Client: My target is a nicotinamidase-related amidase from unclassified Lachnospiraceae, possibly just one domain of it: MNILLIIDMQQTYFSKDWYDFTLIAKINHRIDEILAAGGLVIYVKNVAKHNGEPYISDFVEGLKVVGDNIFLKHAADAFTTPELDAFLKAQGVTSIEVVGIDGNVCVYKTALGAGKAGYEVRYNMDCIGTKGKEIKEKTLLGLQEAGIQI

The starting binder is this nanobody: QVQLQESGGGLVQAGGSLTLSCAVSGLTSSTNFLGWFRQAPGKEREFVAAIGVFDGSTYYTDSVKGRFTISRDNAKNTVFLQMNSLKPEDTAVYYCAAALFGFPGTLPDEDAYDYWGQGTQVTVSS

Modelled complex:
Amino acid sequence: MNILLIIDMQQTYFSKDWYDFTLIAKINHRIDEILAAGGLVIYVKNVAKHNGEPYISDFVEGLKVVGDNIFLKHAADAFTTPELDAFLKAQGVTSIEVVGIDGNVCVYKTALGAGKAGYEVRYNMDCIGTKGKEIKEKTLLGLQEAGIQI
Amino acid sequence: QVQLQESGGGLVQAGGSLTLSCAVSGLTSSTNFLGWFRQAPGKEREFVAAIGVFDGSTYYTDSVKGRFTISRDNAKNTVFLQMNSLKPEDTAVYYCAAALFGFPGTLPDEDAYDYWGQGTQVTVSS
Repeated sequence: MNILLIIDMQQTYFSKDWYDFTLIAKINHRIDEILAAGGLVIYVKNVAKHNGEPYISDFVEGLKVVGDNIFLKHAADAFTTPELDAFLKAQGVTSIEVVGIDGNVCVYKTALGAGKAGYEVRYNMDCIGTKGKEIKEKTLLGLQEAGIQI
Repeated sequence: QVQLQESGGGLVQAGGSLTLSCAVSGLTSSTNFLGWFRQAPGKEREFVAAIGVFDGSTYYTDSVKGRFTISRDNAKNTVFLQMNSLKPEDTAVYYCAAALFGFPGTLPDEDAYDYWGQGTQVTVSS
């Protein structure tokens, strides 16, 4: 079963000039491919803080939201959310594709966390955004050392 | 939007003390952490300390624990780094930085910080 894990594609991160909006179309296309293959699409929203209080921004405008598989995270690594791993295990999932933002932070840490949780992981660079810059060399080295497919 | 300006650097003898200041403007409701990094000649920039803007929690790299103290004056939007028992190994350019959506686990990672000051030189003579 093909699993697409979409990280932090939320409006609050796109209200700044950090990320290219063409990323939304690339992820939407990948969503369509996953659904056509009979796969599952899973979303993770970051719980930020505004003035010290929890804040959950809506998904960025234009992102396709398919189904109700939405999980919340309170750290960079989405696998610190035990409900996510439990859901994937219950579906018999053994491999996942990680996309979204930021490729040097939350997506990177989530890919490492998924590898440690025992999944075969693909870090799909075409569907990953970074703040104003490319994915850093140290990020790519860390993924390679962890055996994560780029 | 967030602007950071360091001051207080200089030349100090080993065993001495120095206080760095960082004037911060443009804080937002999403600015969760303020921190200090340093870069010695020929080395990569490394984490020194961070403070949570809303809860006052503090974090330090191991090599400065017990010698350095990060603090904040909320009324003046100023972050301080009190450096005691300075060693020649502490010689570096010190940078103030802000993380808008940072997490405690990412505080040592410079990529988690969104805004940076221009740096202030600290030189510890042997």

How does it sit?

Consultant: Every structure and binding outcome here comes from computation, not experiment. Numbering runs sequentially along each chain, not by an antibody scheme.

CDR3 makes most contacts. Its L100 touches target W18, F101 meets Y13, W18 and A48, and F103 lies against N46 and H74 to A76. Its D109, D111 and D114 form salt bridges among target K131, K136 and K138. From CDR1 and CDR2, S29, S30 and F54 reach target H50 to G52.

Client: Does F101->Y bring about stronger binding?

Consultant: No; predicted binding roughly matches the parent sequence, our best design so far. The ring keeps target Y13, W18 and A48 and adds a hydrogen bond to T12, perhaps only replacing one to water. F101 stays.

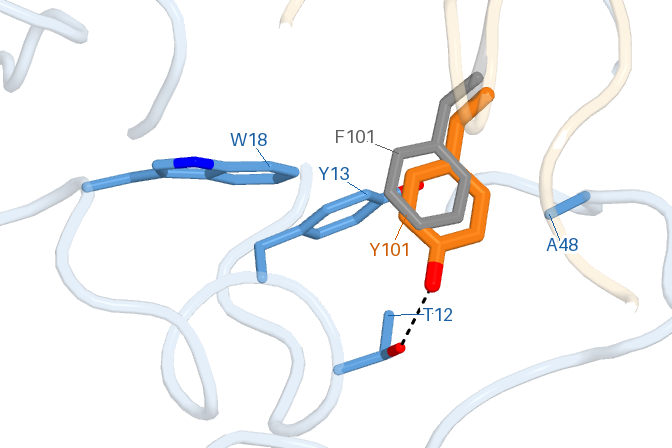
F101->Y beside target T12, Y13, W18 and A48, with the old side chain gray, the new one orange and target residues blue. Only one of the repeated predictions is pictured each time, with dashes for its possible hydrogen bonds; the discussion ignores those that don't recur across predictions.

Client: Suppose F54->I and D114->Y are introduced together. What happens?

Consultant: Binding is predicted to weaken sharply. In the parent sequence, F54 touches target N51 and G52, while D114 touches W18 and pairs with K131. This design has no reliable placement, and the two effects cannot be separated. Neither mutation is kept.

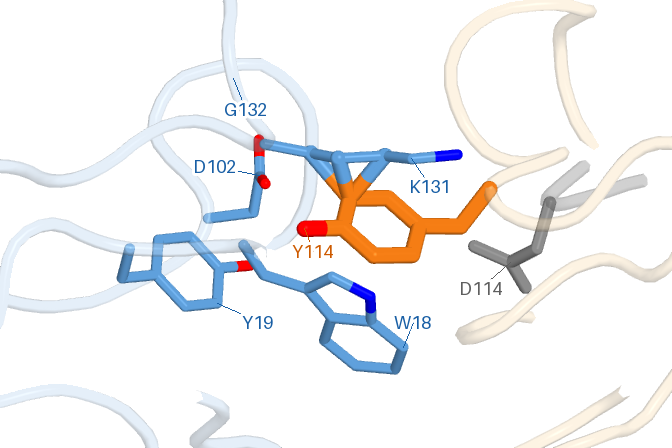
D114->Y near target W18, Y19, D102 and K131.

Client: Would F54->R make the binder better?

Consultant: Probably not; it looks far worse, with no trustworthy pose. A flat ring may suit the target loop at N51 and G52 better than a flexible, charged chain does.

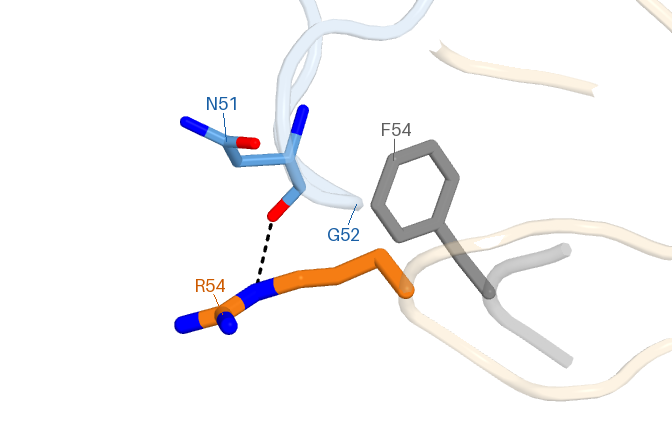
F54->R near target N51 and G52.

Client: Does D114->Y alone strengthen binding?

Consultant: No, predicted binding falls steeply, so this mutation could account for the earlier pair's result. It removes the charge that pairs with target K131 and adds bulk beside W18, but without a dependable pose, the cause is unclear.

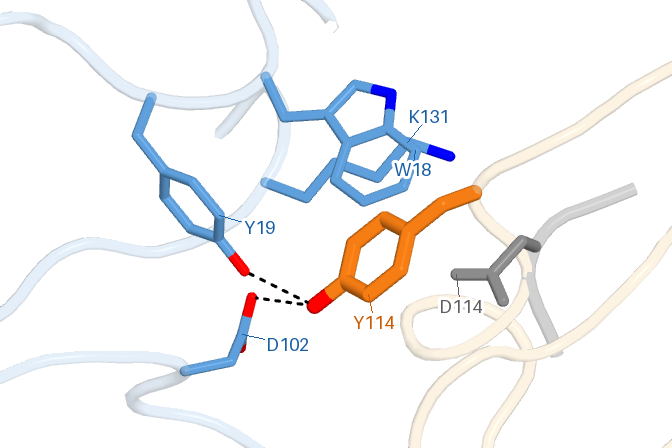
D114->Y alone, near target W18, Y19, D102 and K131.

Client: Suppose we introduce S29->N in CDR1?

Consultant: Probably little change at all. Asparagine touches target N51 as well as H50, and the hydrogen bond to N51 persists, since it joins two backbones. The parent sequence stands.

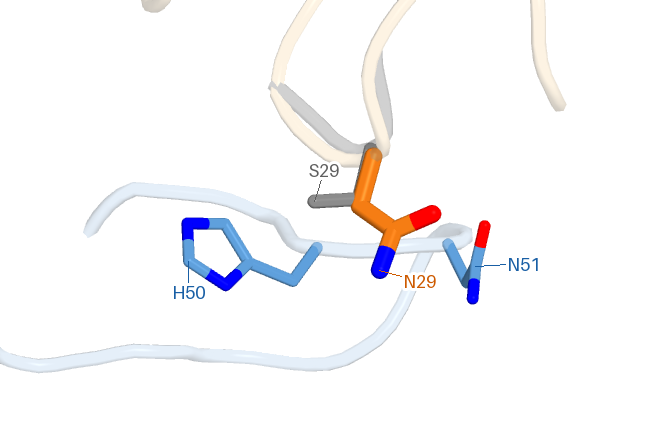
S29->N beside target H50 and N51.

Client: Would F54->N with F103->W improve the design?

Consultant: Probably not; it looks much worse and has no convincing placement. It removes the ring beside target N51 and G52 and enlarges the one against N46 and H74 to A76. Either could be responsible, and neither carries forward.

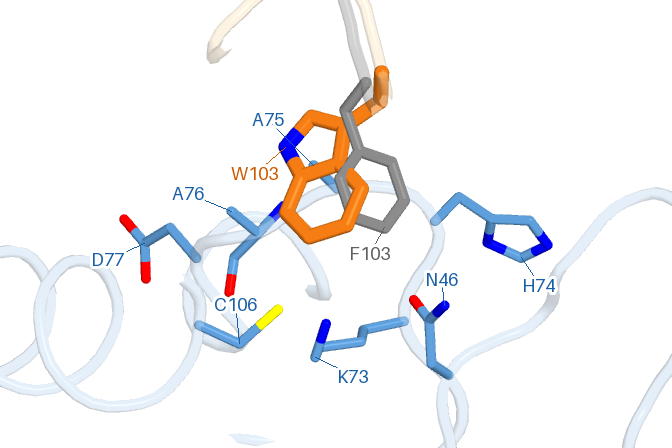
F103->W laid onto the earlier design's pose, near target N46, H74, A75 and A76.

Client: Does F103->N give stronger binding?

Consultant: No, modelled binding weakens greatly, and the pose becomes uncertain. A small polar amide probably cannot cover target H74, A75 and A76 as phenylalanine does.

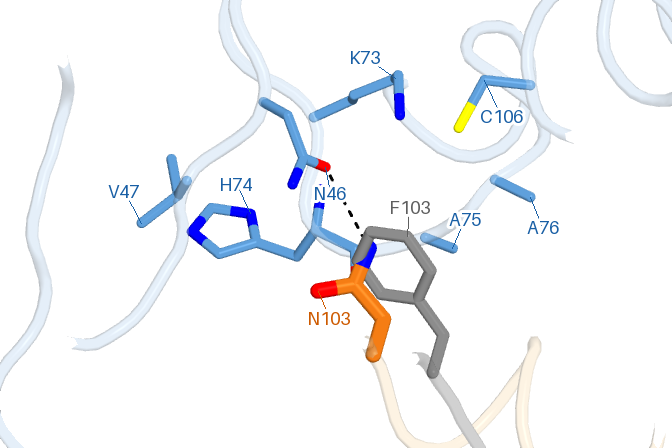
F103->N near target N46, H74, A75 and A76.

Client: What would L100->I do?

Consultant: It would probably weaken binding, and no reliable pose emerges. Leucine rests against target W18. Isoleucine is equally large but branches nearer the backbone, which may disturb that fit or the shape of CDR3.

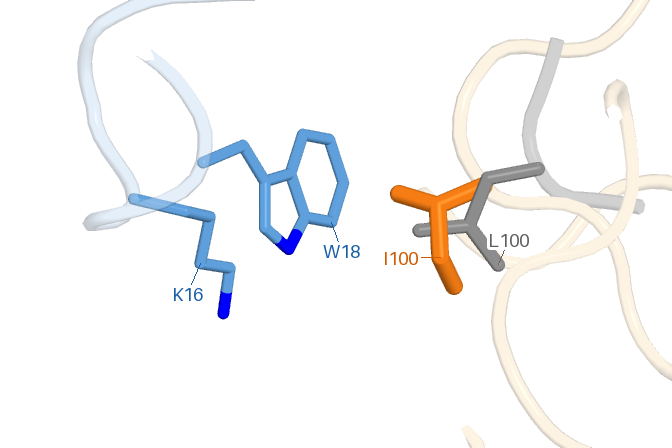
L100->I near target K16 and W18.

Client: Would S29->V make the binder better?

Consultant: Probably not; it looks unchanged. Like asparagine, valine touches target H50 and N51 and preserves the backbone hydrogen bond, so polarity seems to matter little here. S29 stays.

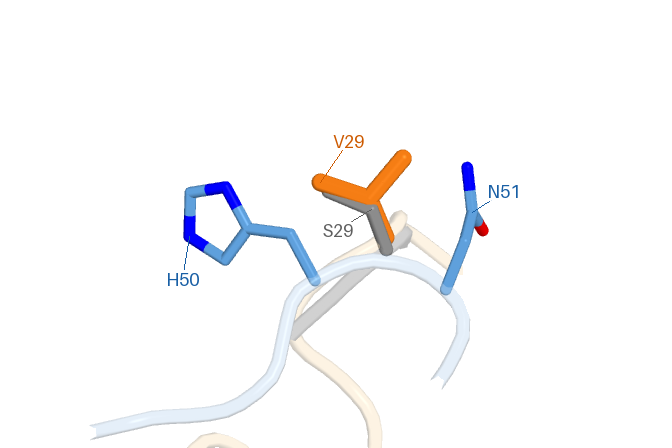
S29->V beside target H50 and N51.

Client: Does F103->R bring stronger binding?

Consultant: No, predicted binding drops heavily, with no credible placement. Arginine has length, but its charge probably suits target A75 and A76 poorly. Together with asparagine, it suggests this site wants a hydrophobic ring.

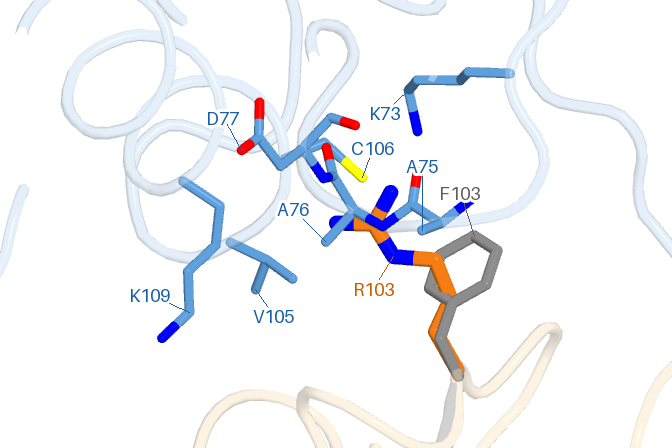
F103->R laid onto the earlier design's pose, near target K73, A75, A76 and K109.

Client: Suppose F101->S is introduced?

Consultant: Binding would probably weaken, and the pose is unresolved. Serine is too short to span target Y13, W18 and A48. Since tyrosine is tolerated, the ring appears to be what counts.

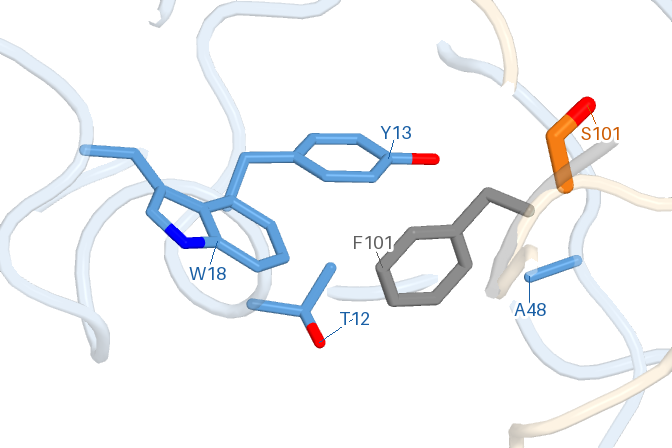
F101->S near target T12, Y13, W18 and A48.

Client: Would S30->E make a better binder?

Consultant: Probably, yes. Serine offers a hydrogen bond to target H50. Glutamate keeps that bond, lies against H50, and adds a hydrogen bond to T12 and a salt bridge with K16. Its reach and negative charge plausibly explain the gain. This becomes the parent sequence.

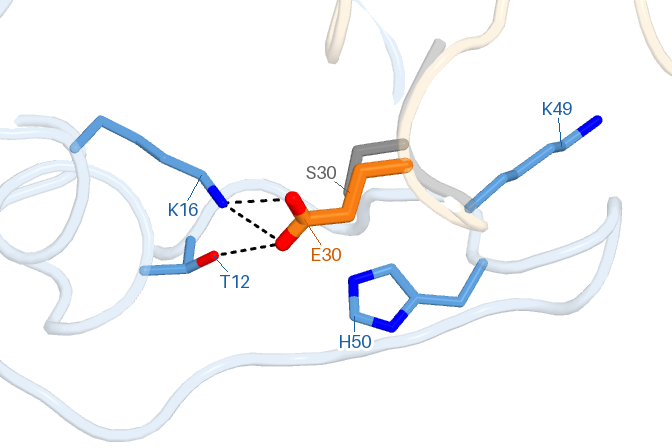
S30->E among target T12, K16, K49 and H50.

Client: Do S29->H and D114->F together strengthen binding?

Consultant: Yes, stronger binding is predicted, and both carry forward. H29 gives up the contacts with target N51, but hydrogen-bonds to H50 and touches Y55. F114 trades the K131 salt bridge for close contact with W18, Y19 and K131, plus a backbone hydrogen bond to W18.

Elsewhere, binder L100 gains target Y13, F101 leaves W18 and gains I101 and D102, and E30 loses its K16 salt bridge and its snug fit against H50. Neither mutation can take sole credit, but the K131 salt bridge appears dispensable. The contacts do not explain why tyrosine at 114 fares so differently; its hydroxyl or the different CDR1 could matter.

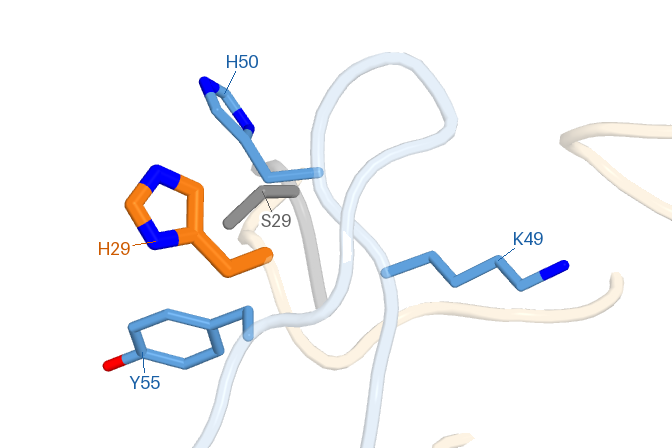
S29->H near target K49, H50 and Y55, with the old binder laid onto the new pose.

Client: Suppose T106->F goes into CDR3?

Consultant: Binding would probably weaken a great deal. Threonine touches target V105 and K109, whereas phenylalanine meets A75, A76, V105 and C106. Binder H29 regains the backbone bond to N51 and N32 reaches K49, but H29 loses Y55, L100 loses Y13 and F101 loses I101. The ring may crowd the patch binder F103 already uses, shifting the interface. T106 stays.

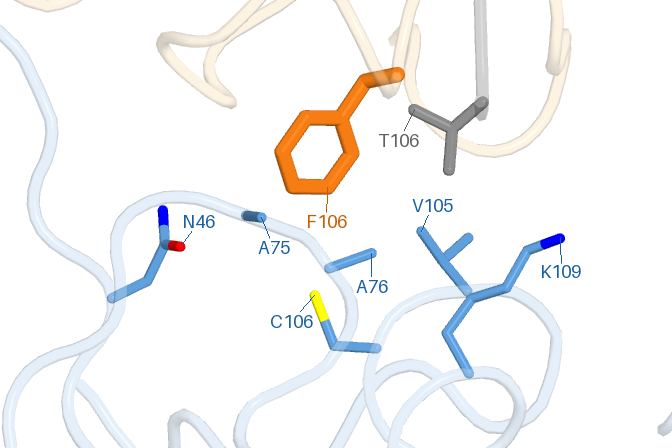
T106->F beside target A75, A76, V105, C106 and K109.

Client: Would F103->W on its own make the binder better?

Consultant: Probably, yes. In this parent sequence, F103 touches target H74, A75 and A76. Tryptophan keeps those, adds N46 and C106, and hydrogen-bonds to the H74 backbone. A broader ring with an NH donor seems to suit the site. Binder E30 also gains target A48, while L100 leaves W18.

The mutation is kept. Its poor showing alongside F54->N may reflect that partner or the older parent sequence.

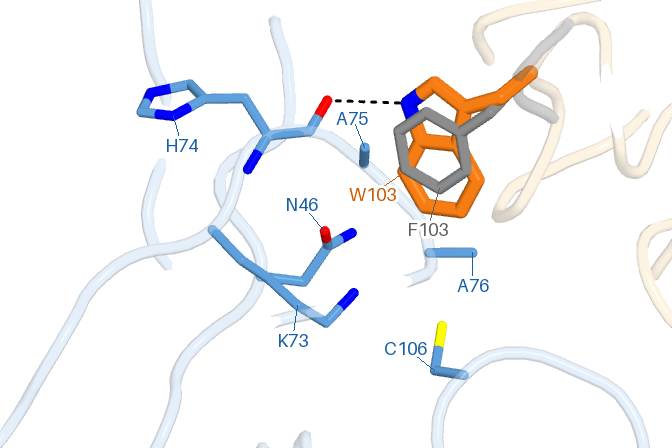
F103->W beside target N46, H74, A75, A76 and C106.

Client: Does F101->G bring stronger binding?

Consultant: No, computed binding weakens severely, leaving no dependable pose. F101 now sits among target Y13, I101, D102, V105 and C106. Glycine would empty that largely hydrophobic site and may loosen the loop, consistent with the serine result.

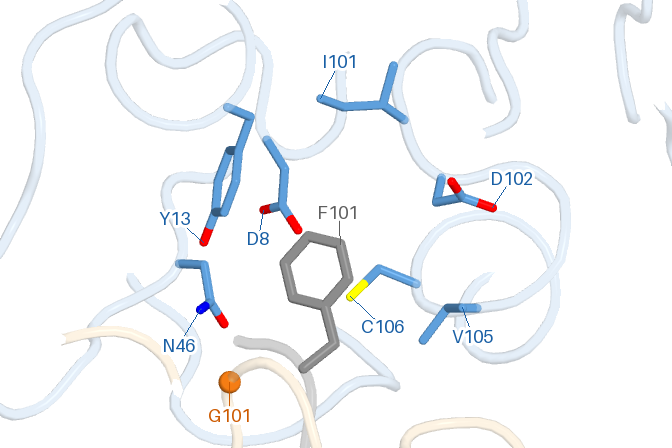
F101->G near target Y13, I101, D102, V105 and C106.

Client: What would happen with Y115->P?

Consultant: Binding would probably be far weaker, and the placement is uncertain. Y115 rests against target W18. Proline removes the aromatic ring and constrains the backbone next to binder F114; either could hurt.

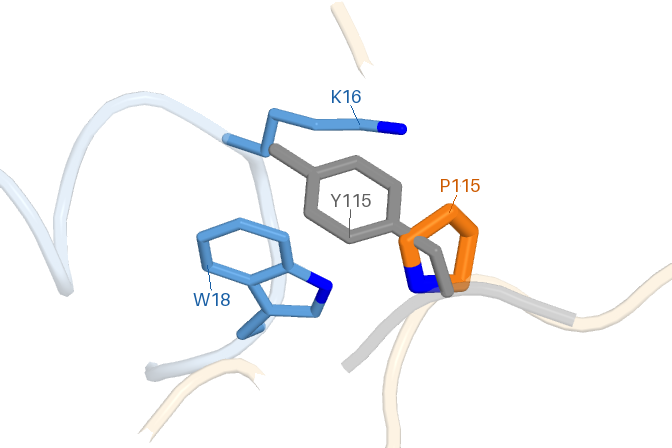
Y115->P laid onto the earlier design's pose, near target K16 and W18.

Client: Would D111->K improve the binder?

Consultant: Probably not; it looks much worse, with no reliable pose. D111 touches target N104, makes a backbone hydrogen bond to K131 and pairs with K136. Reversing its charge likely turns attraction to these lysines into repulsion.

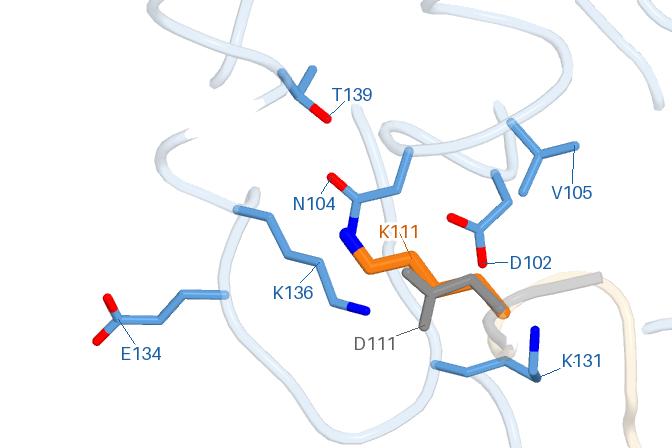
D111->K laid onto the earlier design's pose, near target N104, K131 and K136.

Client: Which design comes out best overall?

Consultant: The one carrying S29->H, S30->E, F103->W and D114->F. It is predicted to bind far better than the start, with a confidently modelled interface: QVQLQESGGGLVQAGGSLTLSCAVSGLTHETNFLGWFRQAPGKEREFVAAIGVFDGSTYYTDSVKGRFTISRDNAKNTVFLQMNSLKPEDTAVYYCAAALFGWPGTLPDEDAYFYWGQGTQVTVSS

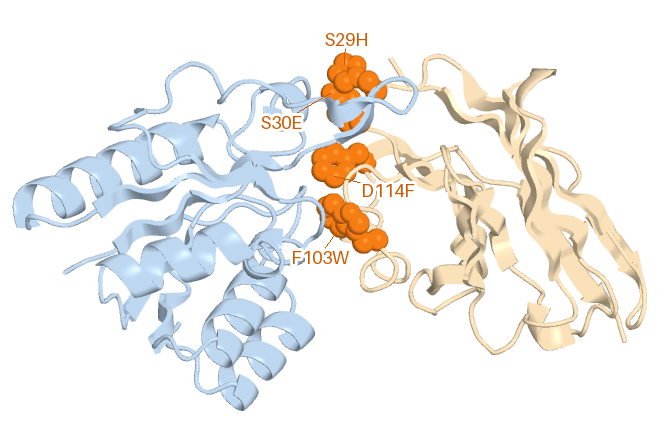
The whole final complex, with the target pale blue, the binder pale orange and side chains that differ from the start as orange spheres.

Client: What does this target want from a binder?

Consultant: The predictions favor an aromatic CDR3 with acidic residues nearby. Binder position 101 needs a ring, here phenylalanine against target Y13, I101 and V105. Position 103 does best with tryptophan, covering A75 and A76 and bonding to the H74 backbone. Binder F114 and Y115 meet target W18, and D111 and E110 pair with K136.

Outside CDR3, they favor glutamate at 30, reaching target T12, and retaining F54, which ends up against K49. Position 29 is tolerant, and histidine there is supported only together with F114.

They argue against small residues at 101, asparagine or arginine at 103, arginine at 54, isoleucine at 100, a bulky ring at 106, lysine at 111 and proline at 115, and, at least in the starting design, tyrosine at 114.